Side-chain edits in a minibinder against a DUF4262 protein

The target is a DUF4262 domain-containing protein from Gammaproteobacteria: MELKIFENGIQSHNQVIHRALLKNGLYVMHEKGYSYTVGMKNIGSPDLILFGQSSEIADEMFQVIFQAVQMGLLVLDQVKSIDHIFEPQPQLKHFSDMEKRRHFFAARTYYGSWDFNVLNVSMDFH

The starting design is an 82-residue minibinder: SKRLPLAFNLGGIRYIASKLDGIYYVETSKETKTLKTFEELRDYILSLIAEAKRNHPPSPELERDVAKAKHVIFIFEQGFIK

Folding the sequences together gives this model.
Amino acid sequence: MELKIFENGIQSHNQVIHRALLKNGLYVMHEKGYSYTVGMKNIGSPDLILFGQSSEIADEMFQVIFQAVQMGLLVLDQVKSIDHIFEPQPQLKHFSDMEKRRHFFAARTYYGSWDFNVLNVSMDFH
Amino acid sequence: SKRLPLAFNLGGIRYIASKLDGIYYVETSKETKTLKTFEELRDYILSLIAEAKRNHPPSPELERDVAKAKHVIFIFEQGFIK
């Protein structure tokens, strides 16, 4: 009983993520104090994590970034400033493998492995 | 209320586009243009693109700047920013 319910819960969550990817190209997971993406791997990009912003800001910001990457206007490689899409400019920062494994649980479940890259998006508010 | 400002450059000028309560704003260091509808926003940004193309020779940098301005139009058109 419990194992069947747990398996059904995992399958249902992956279906929610899958539908969001089909509809929007991107799924945004909201946790306490941070949000992160699932699905950026499908377009050859790292997934992203953002701390300390509202879910609404994270949704909008990740969708803007995703569309810029998909249009070839932005490449999410290593540490750099995103200097031409937002004001104020966000920073792409390193996010260690240990921190990835502590945060990206929905991405791990959906992809089936930890074989995906991640970057931290940091907003520089003064 | 919430604003997520987007930026683009055209003709050496930096523009900041935003939306608040259904009204669109395009700002520079000198002025703010207020636009009441998406169509007004689109037409205004397209006019800025046209002016930049008139005043500058074709270049990869100009093409990239135009593509970024069009990305801003697309983001507001799709309603990704509430």

The site has a helical part, where the target's Met61, Val64, Ala68 and Met71 lie among the polar Glu60, Gln63 and Gln67, and a loop part that includes Leu73 and Asp83 through Glu87. The binder's first strand and the loop before it make backbone hydrogen bonds with target Ile85 and Glu87, while its second helix and C-terminal tail lie against the helical part. All structures here are computer models, and their effects on binding are predicted rather than measured. Every edit is to the binder, and each design is built on and compared with the best design so far.

The first design changes Phe80 to Tyr and Ile81 to Phe, and as modeled this appears to impair binding severely. In the starting tail, Phe80 rests against target Gln63 and Gln67, and Ile81 against target Glu60. The variant cannot be placed reliably, so there is no telling whether the added hydroxyl or the larger neighbor is responsible.

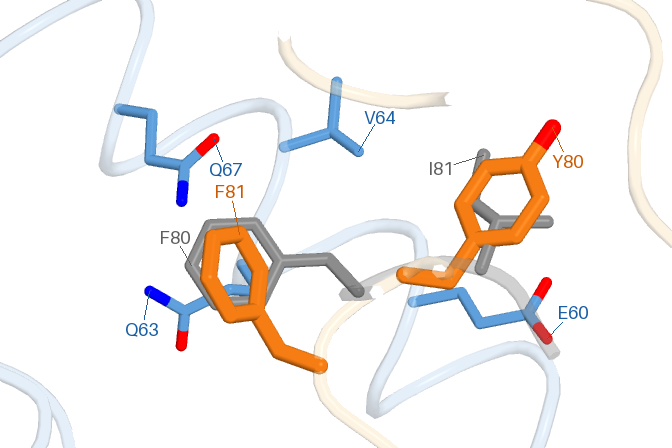
Phe80 to Tyr and Ile81 to Phe, with old side chains gray, new ones orange, and target Glu60, Gln63, Val64 and Gln67 blue. Here and below, any dashes link polar atoms that lie close in one sampled model; the description keeps to bonds found in a majority of the models.

After Leu6 to Ser and His71 to Tyr, the binder is predicted to bind far more loosely. Leu6 normally covers target Val64 and Phe86, while His71 hydrogen-bonds to the backbone of that valine. No convincing complex emerges. Serine would give up hydrophobic contact and tyrosine might crowd the target helix, but the effects cannot be separated.

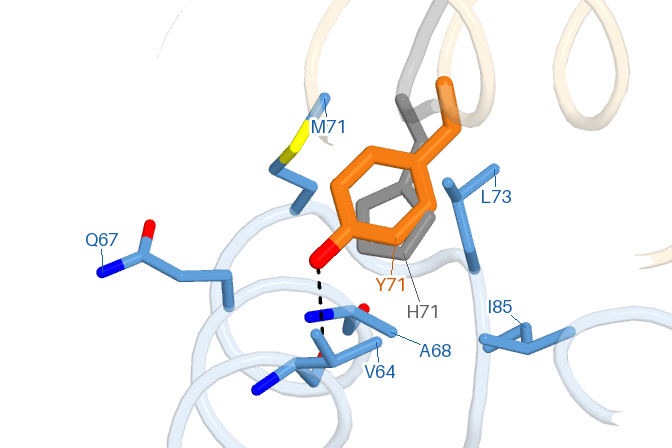
His71 to Tyr, among target Val64, Gln67, Ala68, Met71, Leu73 and Ile85.

Bearing Pro5 to Lys and Ile75 to His, the binder is expected to bind less strongly. Lys5 keeps the backbone bond to target Glu87, and His75 still meets target Val64 and Gln67. Elsewhere, binder Lys2 gains target Phe125, but Lys68, Phe80 and Ile81 lose touch with target His84, Gln67 and Glu60, respectively. Perhaps a polar ring against valine shifts the binder's helix and tail.

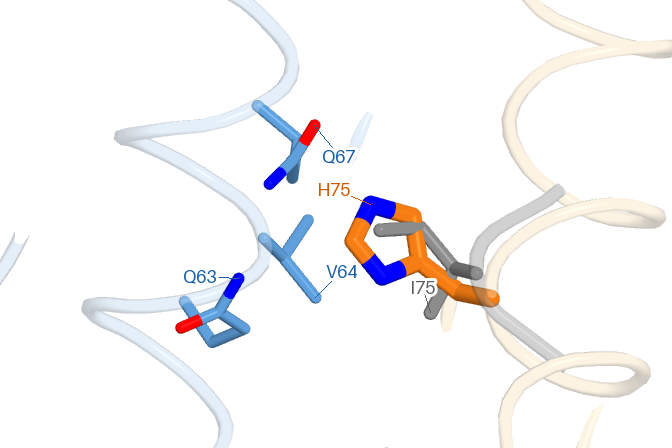
Ile75 to His, beside target Gln63, Val64 and Gln67.

With Phe8 to Ser and Ile75 to Val, computed affinity declines sharply relative to the starting design. Phe8 only grazes target His84, whereas Ile75 sits on target Val64 and Gln67. The variant has no dependable placement. Both edits remove hydrophobic bulk, which could matter to the binder's own fold as well as to the interface.

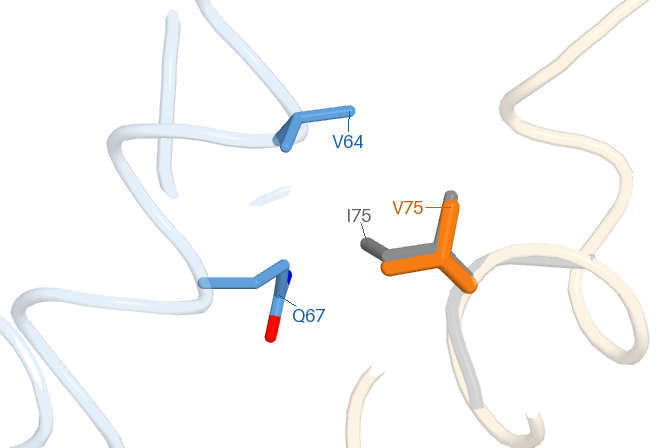
Ile75 to Val, overlaid on the earlier pose with target Val64 and Gln67.

Next to be modeled are Leu6 to Val and Phe8 to Gln, which appear to weaken binding greatly. The binding geometry becomes uncertain. Valine may be too short to reach target Val64 and Phe86 as leucine does, although the strand has again lost its aromatic Phe8, which could also be the cause.

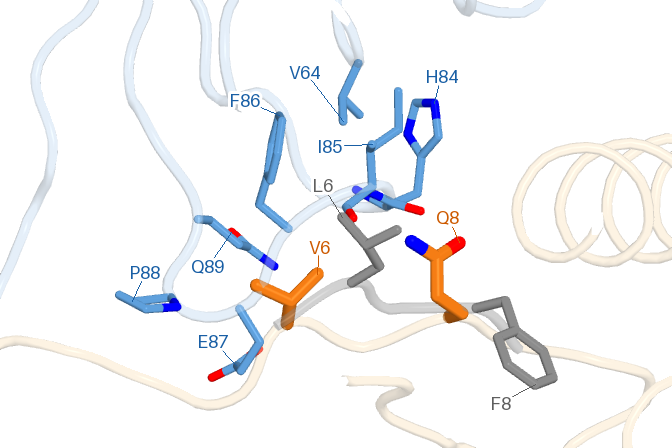
Leu6 to Val and Phe8 to Gln, overlaid on the earlier pose with target Val64 and His84 through Gln89.

After Arg14 to Tyr and Ile81 to Phe, predicted binding is much looser. Arg14, on the second strand, forms a salt bridge with target Glu87 that neutral tyrosine cannot replace. That is a tempting explanation, but there is no trustworthy complex to inspect, and Phe81 was also present in the first design.

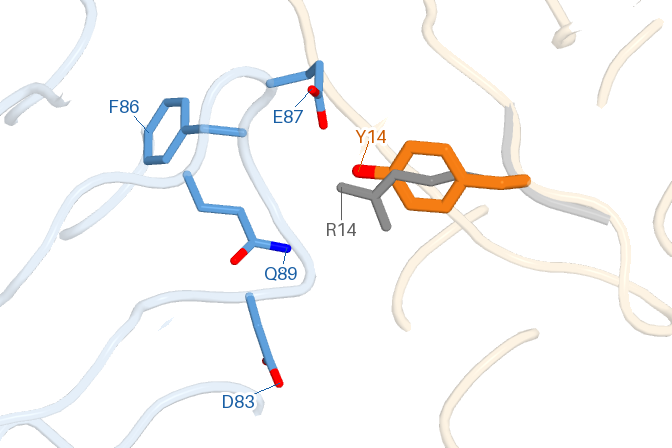
Arg14 to Tyr, overlaid on the earlier pose with target Asp83, Phe86, Glu87 and Gln89.

Carrying Lys68 to Asn and Lys82 to Arg, the binder is predicted to bind more strongly. Asn68, in the second helix, touches target His84 as lysine did, and Arg82 keeps the terminal backbone hydrogen bond to target Glu60. Binder Pro5 actually loses its backbone bond to target Glu87, so the contacts do not explain the gain. Both edits are carried forward.

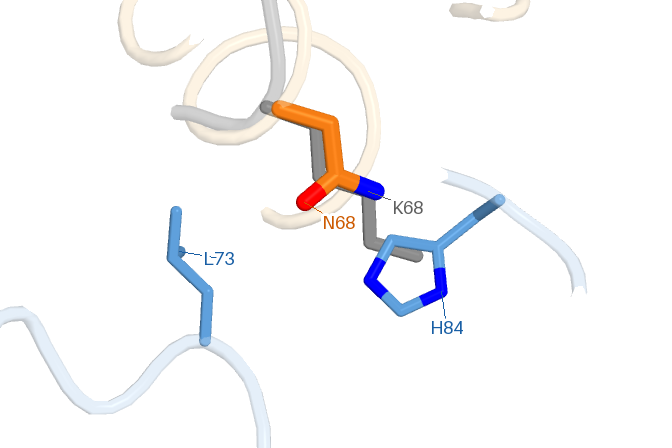
Lys68 to Asn, near target Leu73 and His84.

With His71 to Phe and Arg82 back to Lys, affinity in silico improves over the best design so far. Phe71 gives up histidine's hydrogen bond to the backbone of target Val64 and lies against that residue instead, keeping its contacts with target Gln67, Ala68, Met71, Leu73 and Ile85. This largely hydrophobic patch plausibly prefers a nonpolar ring, though the edit is not tested alone. Lys82 holds the same backbone bond to target Glu60, and Pro5 regains its bond to target Glu87. Both edits are kept.

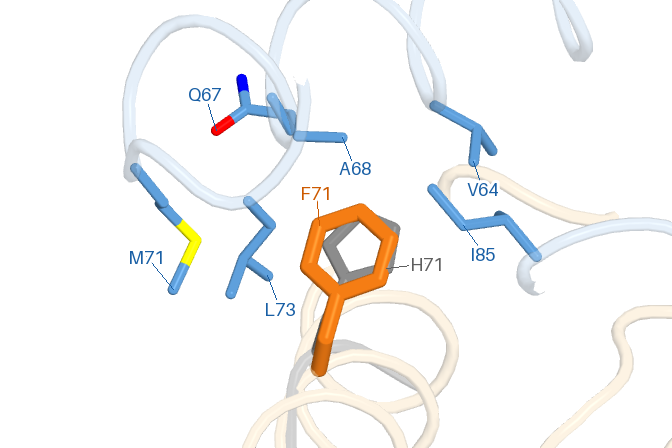
His71 to Phe, among target Val64, Gln67, Ala68, Met71, Leu73 and Ile85.

Modeling Arg14 to Ala with Ile16 to Glu suggests a large loss of binding. Both original side chains engage target Glu87, and Arg14 by now also hydrogen-bonds to the backbone of target Phe86. The variant finds no well-defined position, and removing a positive charge while adding a negative one beside a glutamate is a likely reason.

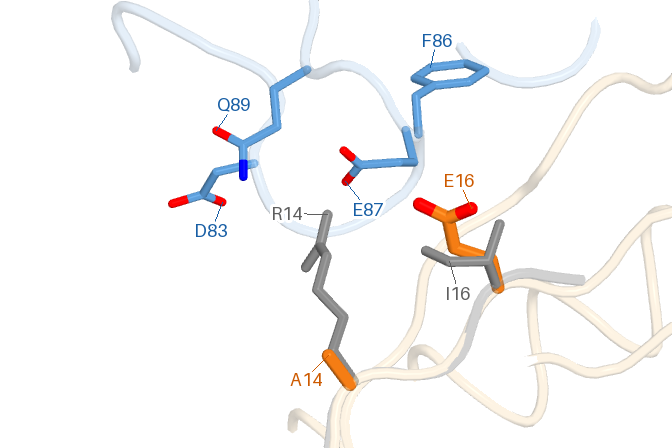
Arg14 to Ala and Ile16 to Glu, overlaid on the earlier pose with target Asp83, Phe86, Glu87 and Gln89.

After Lys70 to Glu and Phe71 to Asn, the binder is expected to bind far more loosely. Position 70 makes no consistent target contact either way. Of the patch that Phe71 covered, Asn71 reaches only target Leu73. Binder Phe74 also loses target Met71, and Ile75 and Phe80 lose target Gln67. A new bond from Asn68 to the backbone of target His84 evidently does not compensate, and the missing ring is the likelier cause.

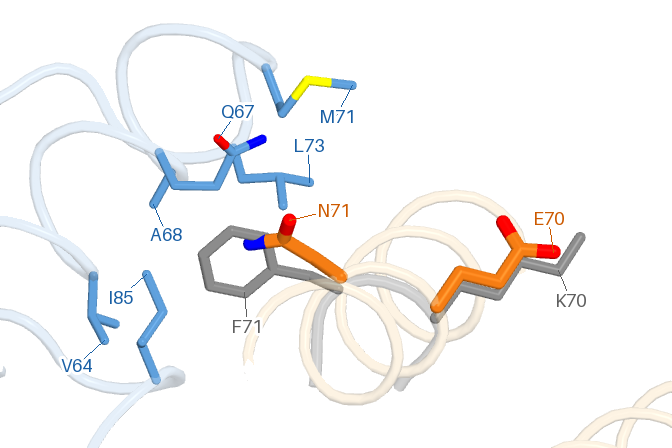
Phe71 to Asn and Lys70 to Glu, with target Val64, Gln67, Ala68, Met71, Leu73 and Ile85.

Bearing Leu4 to Lys and Ala67 to Arg, the binder is predicted to bind much less strongly. Leu4, in the N-terminal loop, nestles against target Glu60, Met61 and Phe86, while the helical Ala67 just brushes target Leu73. Both edits would bring charge near hydrophobic residues, a possible explanation that the poorly determined complex cannot confirm.

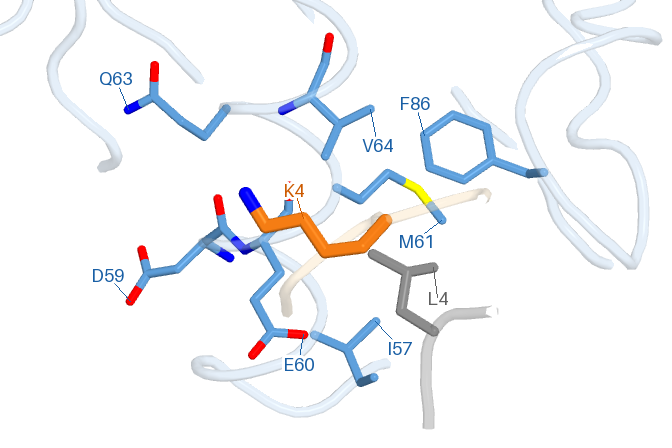
Leu4 to Lys, overlaid on the earlier pose with target residues including Glu60, Met61 and Phe86.

With Leu4 to Ile and Lys82 to Ala, computed affinity is on par with the best design so far. Ile4 keeps leucine's contacts and adds target Ile57. Ala82 still bonds to target Glu60, as one would expect of an interaction made through the binder's backbone. Neither edit is retained.

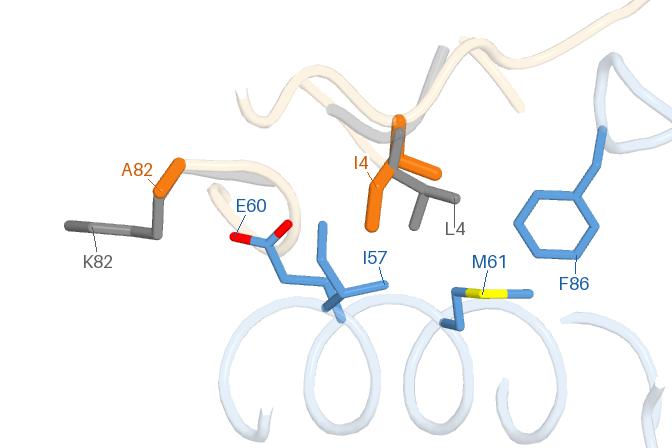
Leu4 to Ile and Lys82 to Ala, with target Ile57, Glu60, Met61 and Phe86.

The next model combines Ala7 to Gln with Arg14 to Val, and binding appears badly impaired. Ala7 pairs backbone to backbone with target Ile85 and touches target Phe86. The variant's placement is unresolved. Glutamine might crowd that pairing, and valine cannot supply arginine's salt bridge to target Glu87.

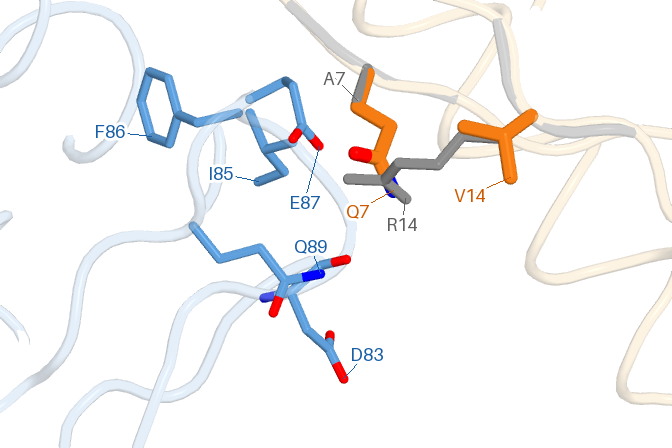
Ala7 to Gln and Arg14 to Val, overlaid on the earlier pose with target Asp83, Ile85, Phe86, Glu87 and Gln89.

After Pro5 to Arg and Phe80 to Ile, the binder is predicted to bind tighter. Arg5 keeps the backbone bond to target Glu87 and now also lies against that residue, bringing positive charge near the acid. Ile80 retains target Gln63 but lets go of Gln67. Binder Lys2 and Leu4 pick up target Phe125 and Met123, respectively, suggesting that the N-terminal loop settles in more closely. Either edit could be responsible, and both go forward.

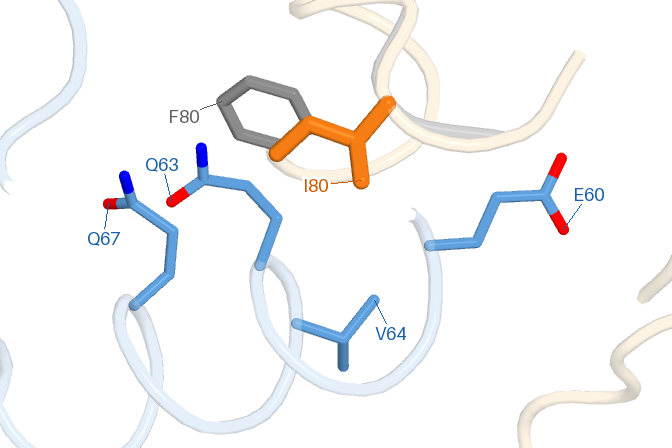
Phe80 to Ile, beside target Glu60, Gln63, Val64 and Gln67.

Carrying Arg5 to Lys and Lys70 to Leu, the binder is expected to bind with about the same strength. Lys5 preserves the charge and the backbone bond to target Glu87, though not arginine's additional contact, which may therefore count for little. Position 70 still has no lasting contact with the target. The edits are set aside.

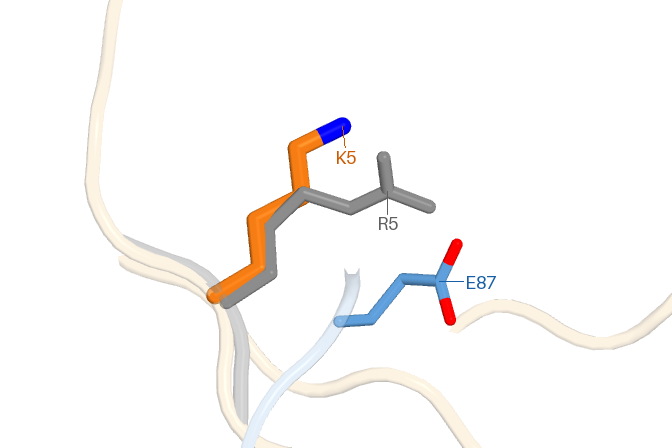
Arg5 to Lys, next to target Glu87.

When Arg5 to Lys is paired with Asn68 to Phe, affinity in silico again roughly matches the best design so far. Lys5 behaves as before. Asn68 by now only skims target His84, whereas Phe68 lies against target Leu73, His84 and Ile85. The broader contact brings no evident net gain, so Arg5 and Asn68 stay.

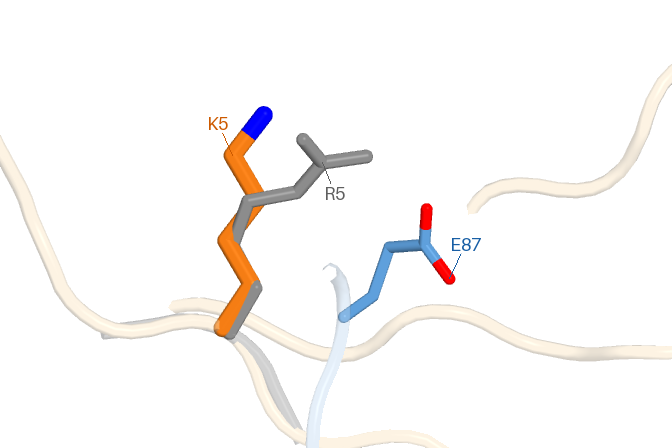
Arg5 to Lys, with target Glu87 alongside.

Modeled together, Leu6 to Arg and Phe71 to Trp appear to damage binding severely. No credible arrangement is found. Arginine would put a charge where leucine meets target Val64 and Phe86, and tryptophan may be too large for the patch under Phe71. Either could be enough.

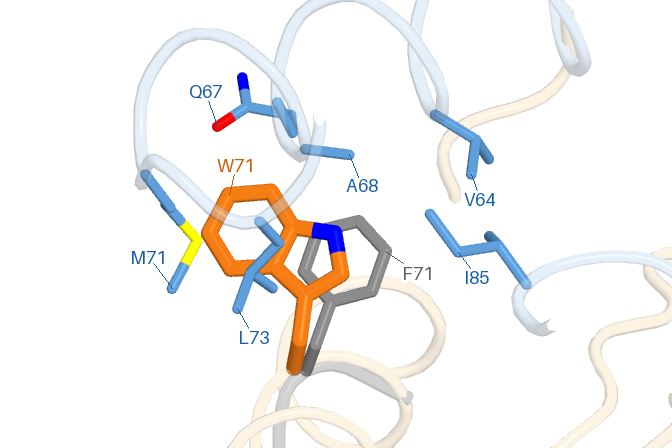
Phe71 to Trp, overlaid on the earlier pose with target Val64, Gln67, Ala68, Met71, Leu73 and Ile85.

After Asn68 to Val and Ile75 to His, predicted binding is far looser. Val68 makes only glancing contact with target His84 and Ile85, and His75 remains on target Val64 and Gln67. However, binder Phe74 loses target Gln67 and Met71, and Ile81 loses target Glu60. In exchange, Arg14 bonds to the backbone of target Asp83 and Lys82 leans on target Glu60. Both designs containing His75 shed neighboring contacts, which suggests that it unsettles this part of the interface.

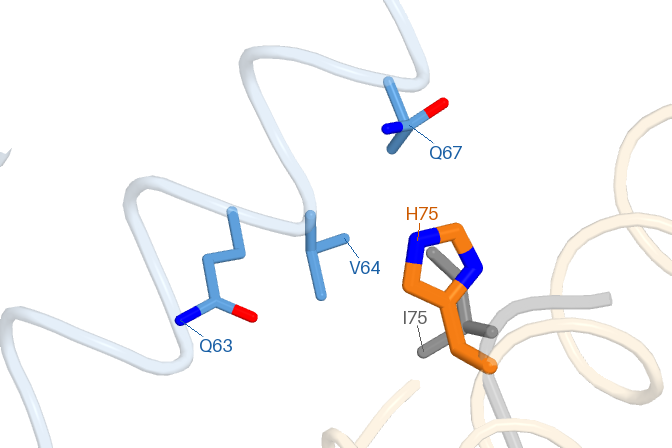
Ile75 to His, with target Gln63, Val64 and Gln67.

Bearing Ala7 to Asn and Ile75 to Trp, the binder is computed to bind less strongly. Asn7 keeps the pairing with target Ile85 and bonds to the backbone of target Phe86, while Arg14 loses its own bond there, possibly through competition. Trp75 stays on target Val64 but trades Gln67 for Ile85. Binder Lys2 and Leu4 also lose target Phe125 and Met123, and neither edit is kept.

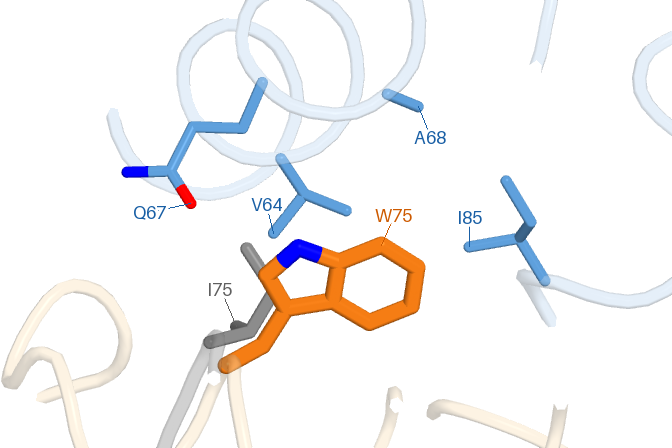
Ile75 to Trp, among target Val64, Gln67, Ala68 and Ile85.

The best design overall carries Pro5 to Arg, Lys68 to Asn, His71 to Phe and Phe80 to Ile. Its interface is modeled with confidence, and it is predicted to bind far better than the start. Its sequence is: SKRLRLAFNLGGIRYIASKLDGIYYVETSKETKTLKTFEELRDYILSLIAEAKRNHPPSPELERDVANAKFVIFIFEQGIIK

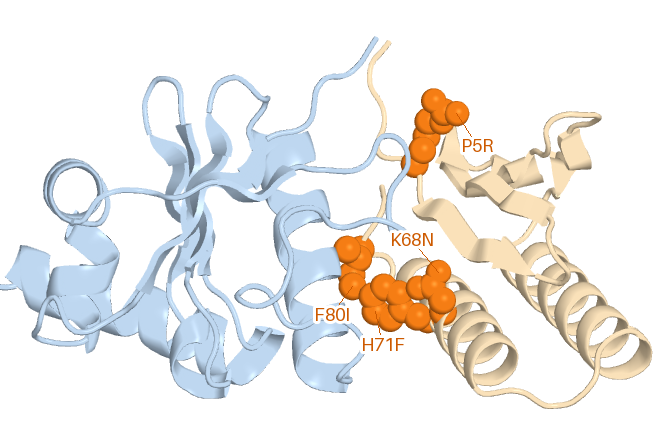
The whole final complex, with the target pale blue, the binder pale orange and the side chains that differ from the start as orange spheres.

For this target, the predictions favor a hydrophobic center bordered by backbone pairing and positive charge, though edits always came in pairs and each single preference is an inference. On the binder's helix, they favor Phe71 over the patch formed by target Val64, Ala68, Met71 and Leu73, with Phe74 and Ile75 alongside. Near the N terminus, they favor leucine or isoleucine at position 4 against target Met61 and Phe86, Leu6 against target Val64 and Phe86, a small Ala7 pairing with target Ile85, and Phe8 left in place. Target Glu87 is best met by a salt bridge from Arg14, with Ile16 and either arginine or lysine at position 5 nearby. The tail does well with isoleucines at 80 and 81, while binder positions 68, 70 and 82 allow some variety.

The predictions argue against polar or charged replacements at binder positions 4, 6, 8 and 71, histidine, valine or tryptophan at 75, phenylalanine at 81, losing Arg14, and placing an acid beside target Glu87. They also show that extra contacts alone need not improve a design.